# Mutating a minibinder against a Desulfobacter N-acetyltransferase

A methionine lay near the middle of this binding site, its flexible, nonpolar side chain surrounded by valines and glycines, with arginines and lysines farther out. It belonged to the target, an N-acetyltransferase from Desulfobacter hydrogenophilus, whose sequence here may represent a single domain. The binder was a helical protein of 72 residues. Every structure and every gain, loss or tie below was estimated by computation, and none was measured.

Target sequence: MLHDFALLESQDIGSGTRIWAYSHILPGARIGKDCNICDQTFVENDVVIGDRVTIKSGVHIWDGVRIEDDVFIGPGVTFTNDHFPRSRQFPEKFMTIHICRKASIGANATLLPGITIGENAMVGAGAVVTKDVPPNAVIYGNPASIHRYVGVTDNEQDK

Starting binder: SELYELMERLYEALDIDDEKEARRIIEELIEELEKEDPGFTDEDKELIEEFIAAGEYELAAALLKLLIEQMQ

This is the structural model for those sequences.
């Protein structure tokens, strides 16, 4: 389903995906099957989104972001792609953000460039994620730190 | 099973942003897990409740789904 006020410029959108009002999907973006792309989202050209992904309202997804299947992105989550942004300077390459399958990102979290958010990770609301997040970690705060692990044995603490 | 029916209803409520119904269903899921899964810990319950208190019903649902799948 494509809402009348959405601007869809990509042809690579999977079946069953819903795109809501005032969303703008640029040419070349890839979005899988059965996603829910809520109001006022923006998706740039070099973005790949898997299947069954939910992206809540007001999220802007910049070039280089990769989102795997079954990910939840809460409202107002901020993706960044340049540690030191300057309008007149271009880094050799933009750093990327990779969100692994089944991860959940709470409302208004901020994701710094170059991080990977591991499988099943849960990012608490308002967290500022400055480093890679291990699989199954629950993280909070600014800067975010590990609160606990879920769904795993105790061997994560093993060194 | 009752847990899987409740999970389906939870995601239906979340899909339409029905937070009151979502919270009600999460509470029912906690009660059913307490009855059916000896591996469901007080720490798990506390984390779900922290997500609810923060208004993060989708994160609570993701945690519940993970815990239910691990009972298999």
């Amino acid at each position: 389903m494509l809402h009348d006020f959405a601007l869809l410029e990509s042809q690579d959108i999977g079946s069953g995906t819903r795109i809501w009002a005032y969303s703008h999907i640029l040419p070349g973006a890839r979005i899988g099957k059965d996603c829910n792309i809520c109001d006022q989202t923006f998706v740039e050209n070099d973005v790949v989104i898997g299947d069954r992904v939910t992206i809540k309202s007001g999220v802007h997804i910049w070039d280089g972001v990769r989102i795997e299947d079954d990910v939840f992105i809460g409202p107002g989550v901020t993706f960044t792609n340049d540690h030191f942004p300057r309008s007149r300077q271009f880094p050799e390459k933009f750093m990327t953000i990779h969100i692994c399958r089944k991860a959940s990102i709470g409302a208004n979290a901020t994701l710094l460039p170059g991080i990977t958010i591991g499988e099943n990770a849960m990012v608490g609301a308002g967290a500022v994620v400055t480093k890679d997040v291990p699989p199954n970690a629950v993280i909070y705060g600014n800067p975010a730190s590990i609160h606990r692990y879920v769904g795993v044995t105790d061997n994560e603490q093993d060194k | 099973s009752e847990l899987y029916e409740l999970m389906e209803r939870l995601y239906e409520a979340l899909d339409i942003d029905d937070e009151k119904e979502a919270r009600r269903i999460i509470e029912e899921l906690i009660e059913e897990l307490e009855k059916e899964d000896p591996g469901f810990t007080d720490e798990d319950k506390e984390l779900i409740e922290e997500f609810i208190a923060a208004g993060e019903y989708e994160l609570a649902a993701a945690l519940l789904k993970l815990l239910i799948e691990q009972m298999q």

In the starting model, the binder's Phe51 and Leu63 rested against that methionine, Met122. The binder's third and fourth helices supplied most of the contacts, while its Asp15, Asp17 and Asp44 formed salt bridges to the target's Arg18, Lys56 and Arg148, respectively. Each mutant was made from the best design so far, called the template, and compared with it.

## Tyrosine at 63 and arginine at 65

The first mutant had tyrosine in place of Leu63 and arginine in place of Lys65, both on helix 4. Leu63 had touched the target's Met122 and Val150, whereas Lys65 had no lasting contact. The modelled interaction got much weaker.

Tyr63 kept both neighbors and added a hydrogen bond to the target's Arg148, while Arg65 found no partner. The binder's Leu66 lost touch with the target's Gly151, so the bulky ring may have displaced the helix, although the two mutations were not separated.

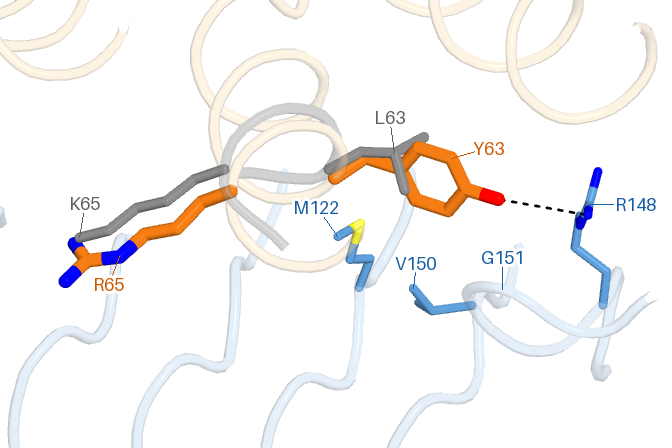
Tyrosine in place of Leu63 and arginine in place of Lys65 near the target's Met122, Arg148, Val150 and Gly151, with old side chains gray, new ones orange and target residues blue. Each close-up shows one of several predicted models, with close polar atoms joined by dashes; the discussion ignores those that don't recur across predictions.

## Leucine at 51 and methionine at 66

Leucine in place of Phe51 was paired with methionine in place of Leu66. Phe51 had reached from helix 3 to the target's Met122, and Leu66 had lain against its Val150 and Gly151. The calculation strongly disfavored the pair.

No reliable binding geometry emerged, so new contacts could not be read. Both replacements were hydrophobic, which suggested that shape also mattered at one or both positions.

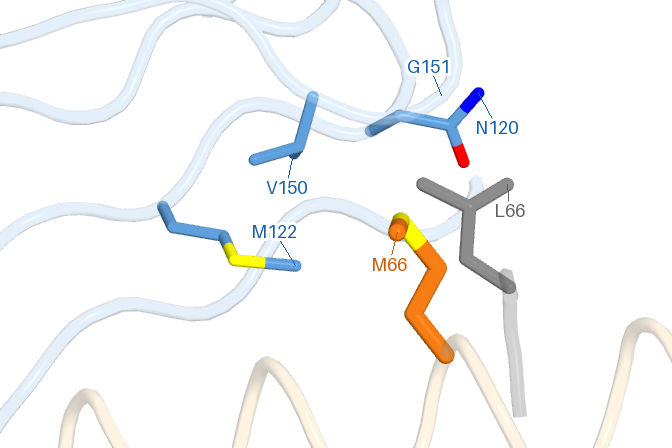
Methionine in place of Leu66, with the target's Asn120, Met122, Val150 and Gly151.

## Histidine at 14 and threonine at 66

This mutant carried histidine in place of Leu14, which had no persistent target contact, and threonine in place of Leu66, the neighbor of the target's Val150 and Gly151. Together they were predicted to be highly deleterious.

The binder could not be placed with confidence. Threonine may have been too short and polar for the patch, or histidine may have disturbed the binder's own packing around helix 1.

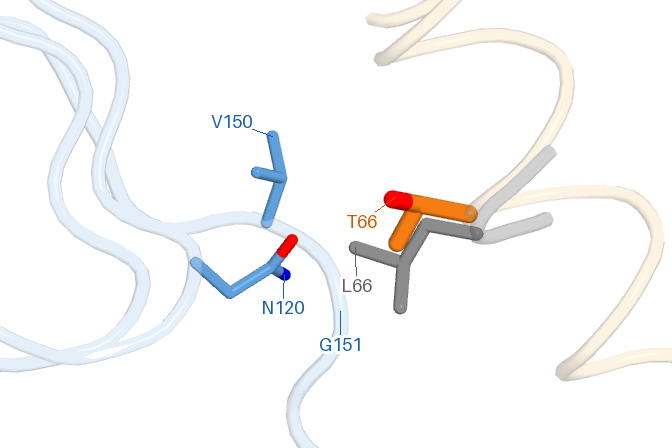
Threonine in place of Leu66, beside the target's Asn120, Val150 and Gly151.

## Isoleucine at 51 and phenylalanine at 63

Next came isoleucine in place of Phe51 and phenylalanine in place of Leu63. Both original residues had touched the target's Met122, and Leu63 also its Val150. The predicted effect was very harmful.

The model offered no trustworthy arrangement of the complex. Moving the aromatic ring from one position to the other preserved the overall composition but probably spoiled the fit around Met122.

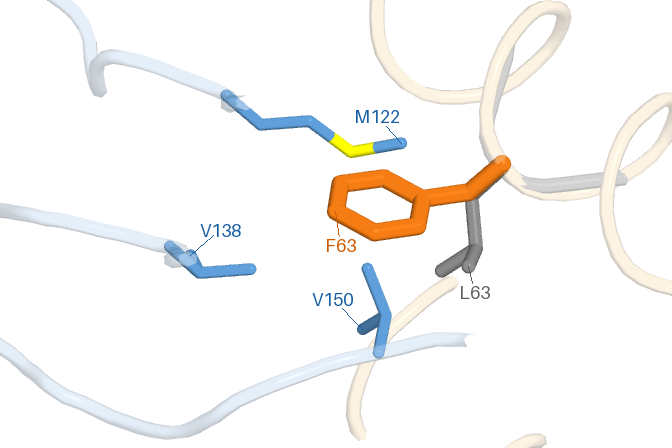
Phenylalanine in place of Leu63, overlaid on the template's pose near the target's Met122, Val138 and Val150.

## Threonine at 58

Threonine in place of Glu58 changed a helix 4 residue that had leaned on the target's Phe72. The calculation disfavored it by a wide margin.

The binder's position became uncertain. Glutamate has methylene groups that can cover an aromatic ring, and threonine probably lacked that reach. Branching at the beta carbon also makes threonine a poorer helix former.

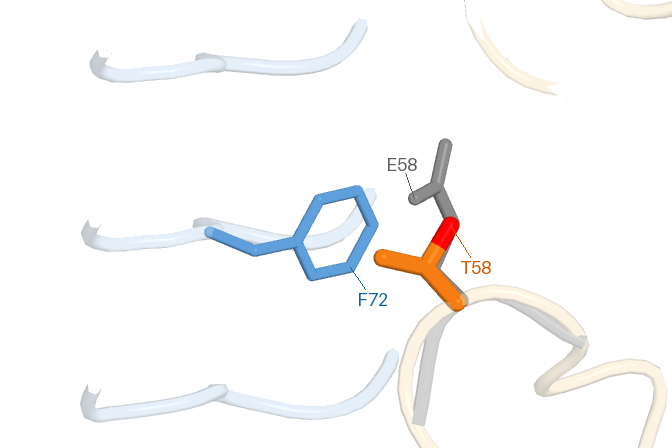
Threonine in place of Glu58, next to the target's Phe72.

## Asparagine at 15

Asp15, on helix 1, had formed a salt bridge with the target's Arg18. With asparagine in place of Asp15, the modelled interaction got weaker.

Asn15 held no steady contact. Because the two side chains are nearly the same size, the lost negative charge was the likely cause.

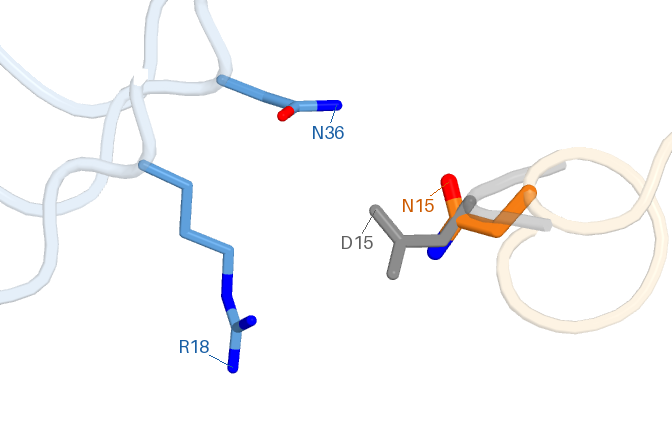
Asparagine in place of Asp15, with the target's Arg18 and Asn36.

## Serine at 41 and methionine at 59

Serine in place of Thr41 accompanied methionine in place of Leu59. Thr41 sat in a loop without a regular target partner, while Leu59, on helix 4, had touched the target's Phe72, Ser104 and Gly106. The combination was predicted to be beneficial and became the template.

Ser41 made no contact either. Met59 kept Phe72 and Ser104 and exchanged Gly106 for Met122, and the binder's Glu56 also left Gly106. Methionine's longer reach may have helped, but the gain belonged to the pair.

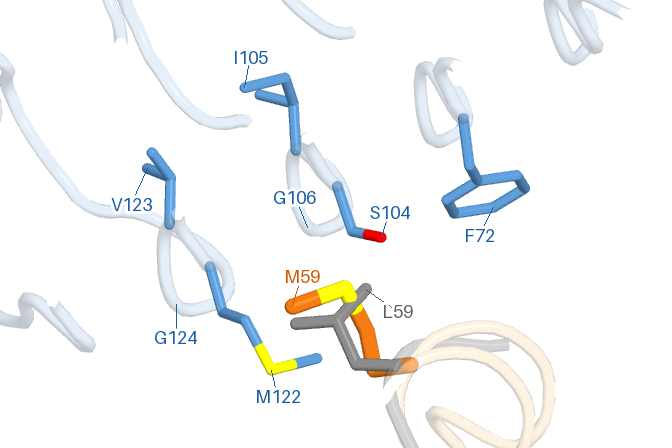
Methionine in place of Leu59, among target residues including Phe72, Ser104, Gly106 and Met122.

## Tyrosine at 63 and isoleucine at 66

Tyrosine in place of Leu63 was now combined with isoleucine in place of Leu66. In this template, Leu63 touched the target's Met122 and Val150, and Leu66 its Asn120 and Val150. The modelled interaction weakened sharply.

Those contacts all survived. Tyr63 added the target's Val138 and a hydrogen bond to its Arg148, and Ile66 added Met122. The contacts alone did not explain the loss, though crowding was a possibility.

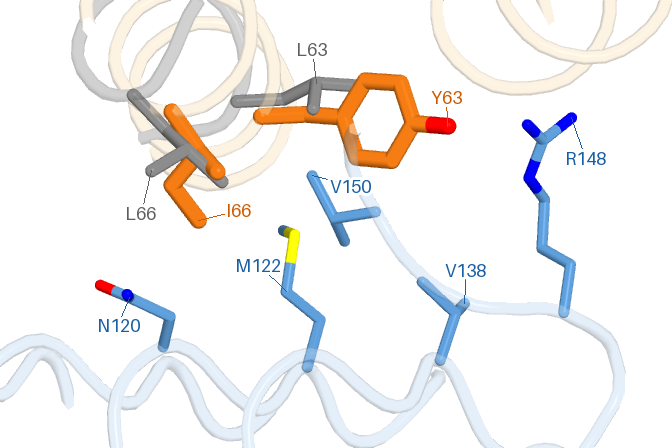
Tyrosine in place of Leu63 and isoleucine in place of Leu66, with the target's Asn120, Met122, Val138, Arg148 and Val150.

## Valine at 51

Valine in place of Phe51 altered a single partner of the target's Met122. It was predicted to be severely deleterious.

As with the mutants containing leucine or isoleucine here, no dependable pose was found, and this time the effect could be assigned to position 51. Aromatic rings pack well against methionine sulfur, and the smaller aliphatic side chains probably could not replace that broad surface.

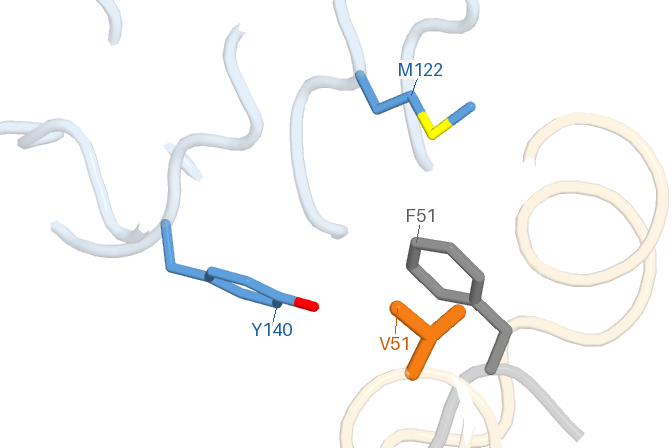
Valine in place of Phe51, near the target's Met122 and Tyr140.

## Tyrosine at 19

The next mutation was tyrosine in place of Glu19, a helix 2 residue with no sustained target contact. The calculation favored it, and it was carried forward.

Tyr19 formed a hydrogen bond with the target's Lys56, already the partner of the binder's Asp17. The long, rigid side chain may have delivered its hydroxyl to a spot that glutamate had not steadily occupied.

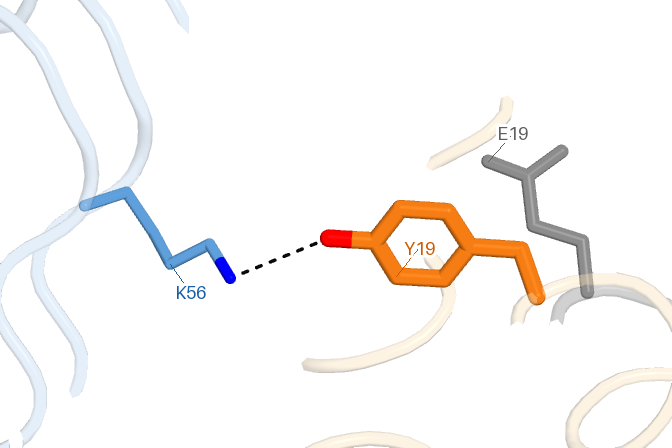
Tyrosine in place of Glu19, with the target's Lys56.

## Glutamate at 15 and tyrosine at 51

This mutant combined glutamate in place of Asp15 with tyrosine in place of Phe51. The old residues had met the target's Arg18 and Met122, respectively. The predicted result was harmful.

Both contacts persisted, but the binder's Glu56 lost its hydrogen bond to the backbone of the target's Ala107. Either enlarged side chain could have nudged the binder. Still, a defined pose survived, consistent with a preference for a ring at 51.

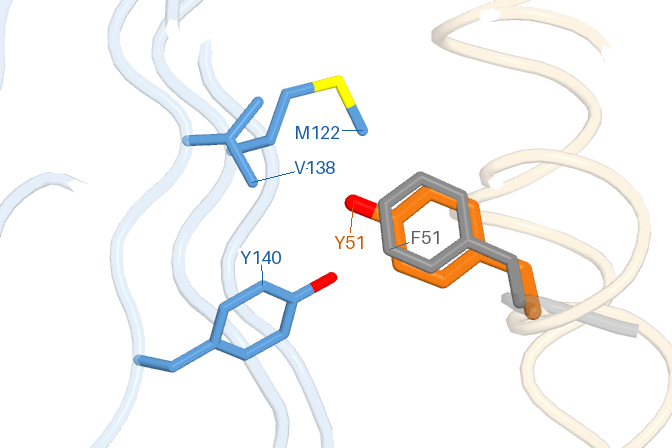
Tyrosine in place of Phe51, beside the target's Met122, Val138 and Tyr140.

## Glutamate at 42 and leucine at 59

Glutamate in place of Asp42 came with leucine in place of Met59, restoring the starting residue there. Asp42 had no stable target contact, and Met59 had touched the target's Phe72, Ser104 and Met122. The pair was predicted to be neutral, so the template stayed.

Glu42 gained no partner. Leu59 traded Met122 for Gly106, and the binder's Leu47 picked up the target's Val138. Position 59 seemed to accept either side chain, a reason for caution in crediting methionine with the earlier gain.

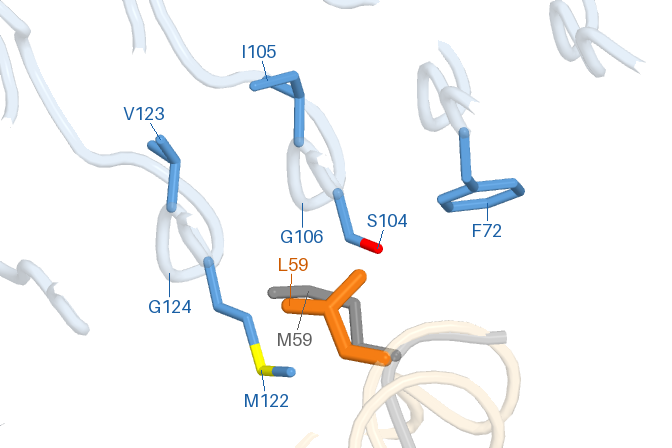
Leucine in place of Met59, among target residues including Phe72, Ser104, Gly106 and Met122.

## Aspartate at 4 and glutamate at 17

Aspartate in place of Tyr4 was tested with glutamate in place of Asp17. Tyr4 had no consistent target contact, while Asp17 had reached from a loop to the target's Lys56. The modelled interaction got stronger, and this mutant became the template.

Glu17 retained the salt bridge, and Asp4 made no contact. An extra methylene may have eased the bridge's geometry, or added negative charge may have suited the site's basic residues. The contacts did not distinguish these ideas.

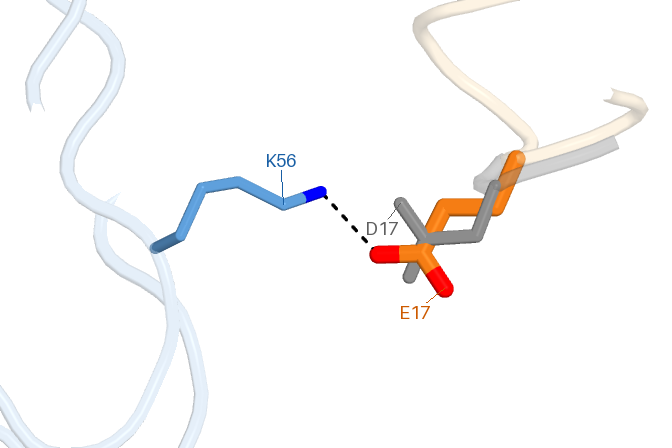
Glutamate in place of Asp17, with the target's Lys56.

## Arginine at 65 and isoleucine at 66

Arginine in place of Lys65 was joined by isoleucine in place of Leu66. Lys65 still lacked a steady partner, and Leu66 now touched the target's Asn120, Val150 and Gly151. The calculation disfavored this mutant.

Arg65 lay against the target's Lys102 and hydrogen-bonded to the backbone of its Asp70, while Ile66 exchanged Gly151 for Met122. The binder's Met59 picked up the target's Phe72 and Gly106, but its Glu56 lost the bond to Ala107. These scattered changes suggested that the binder had shifted.

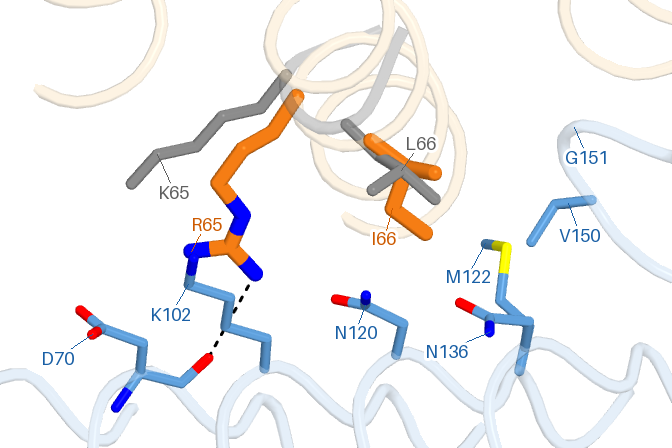
Arginine in place of Lys65 and isoleucine in place of Leu66, with target residues including Asp70, Lys102, Met122, Val150 and Gly151.

## Isoleucine at 66

Isoleucine in place of Leu66 was then tried alone, at the same contact with the target's Asn120, Val150 and Gly151. It was predicted to be very harmful.

Ile66 kept Asn120 and Val150 but missed Gly151, and the binder's Met59 again gained Phe72 and Gly106. Since isoleucine and leucine are isomers, leucine's particular shape probably mattered, in keeping with the mutants carrying methionine or threonine here. The milder loss in the preceding mutant hinted that Arg65 had partly compensated.

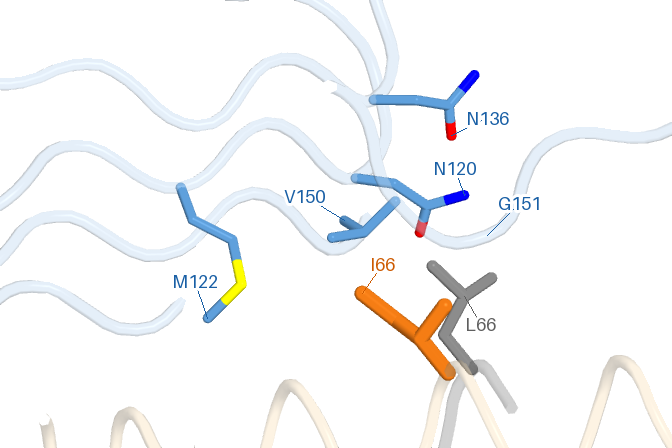
Isoleucine in place of Leu66, near the target's Asn120, Met122, Asn136, Val150 and Gly151.

## Glutamine at 28

Glutamine in place of Glu28 removed a charge from a helix 2 position that had not engaged the target. The mutation was predicted to be harmless, but brought no clear gain and was not kept.

Gln28 also stayed clear of the target, which probably explained the indifference.

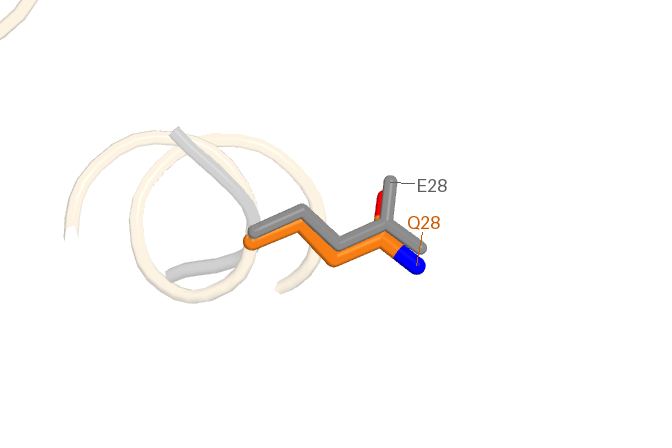
Glutamine in place of Glu28, with no target residue near enough to be drawn.

## Tyrosine at 63

Tyrosine in place of Leu63 was examined by itself, again replacing a neighbor of the target's Met122 and Val150. The modelled interaction got weaker.

Tyr63 kept both and hydrogen-bonded to the backbone of the target's Gly151. The binder's Met59 gained Phe72 and Gly106, but its Leu66 lost Gly151. Every mutant with a ring at 63 had fared poorly in the calculation, suggesting a space better sized for leucine.

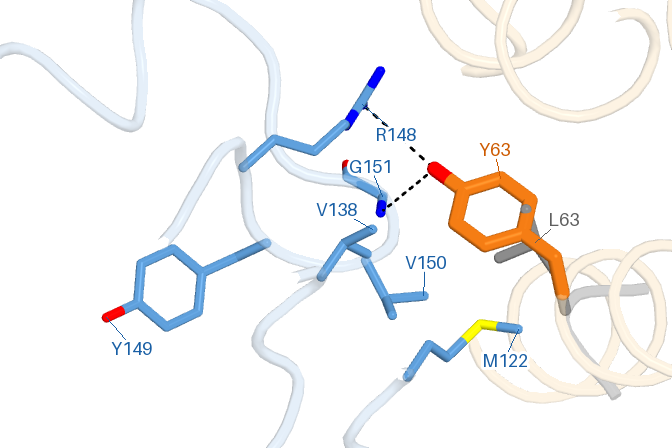
Tyrosine in place of Leu63, with target residues including Met122, Val138, Arg148, Val150 and Gly151.

## The best design

The best design carried aspartate in place of Tyr4, glutamate in place of Asp17, tyrosine in place of Glu19, serine in place of Thr41 and methionine in place of Leu59.

Final binder: SELDELMERLYEALDIEDYKEARRIIEELIEELEKEDPGFSDEDKELIEEFIAAGEYEMAAALLKLLIEQMQ

The calculation strongly favored it over the start and modelled its interface with confidence. Tyr19's hydrogen bond was no longer among the steady contacts, leaving the reason for its benefit uncertain.

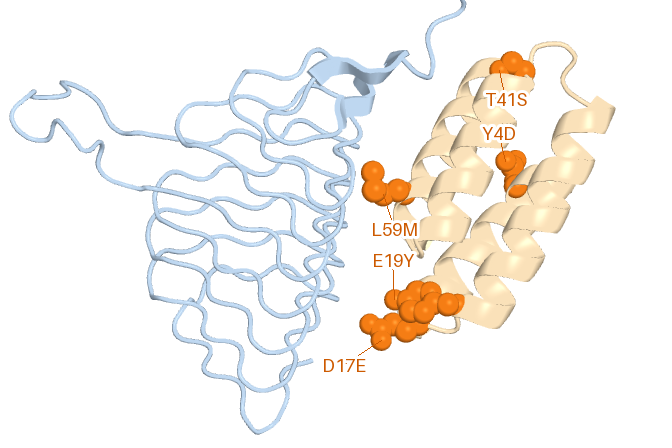
The final complex, with the target pale blue, the binder pale orange and side chains differing from the start as orange spheres.

## What the predictions favored

The predictions favored a closely fitted hydrophobic center: phenylalanine at binder position 51 against the target's Met122, leucine at 63 against Met122 and Val150, and leucine at 66 against Asn120, Val150 and Gly151. Position 59 appeared to accept methionine or leucine, and glutamate at 58 suited the target's Phe72.

Around that center, they favored acidic side chains facing basic ones, with aspartate at 15 for the target's Arg18 and an acid at 17 for its Lys56. Tyrosine was preferred to glutamate at 19. The binder's Asp44 and Glu69 bridged to the target's Arg148 and Lys102 in the final model, though neither was tested by mutation.

The calculation argued against smaller aliphatic residues at 51, rings at 63, beta-branched residues at 58 or 66, and loss of the charge at 15. New hydrogen bonds from 63 or 65 did not rescue mutants that altered the central leucines, so the predictions favored preserving that packing and seeking gains at its edge.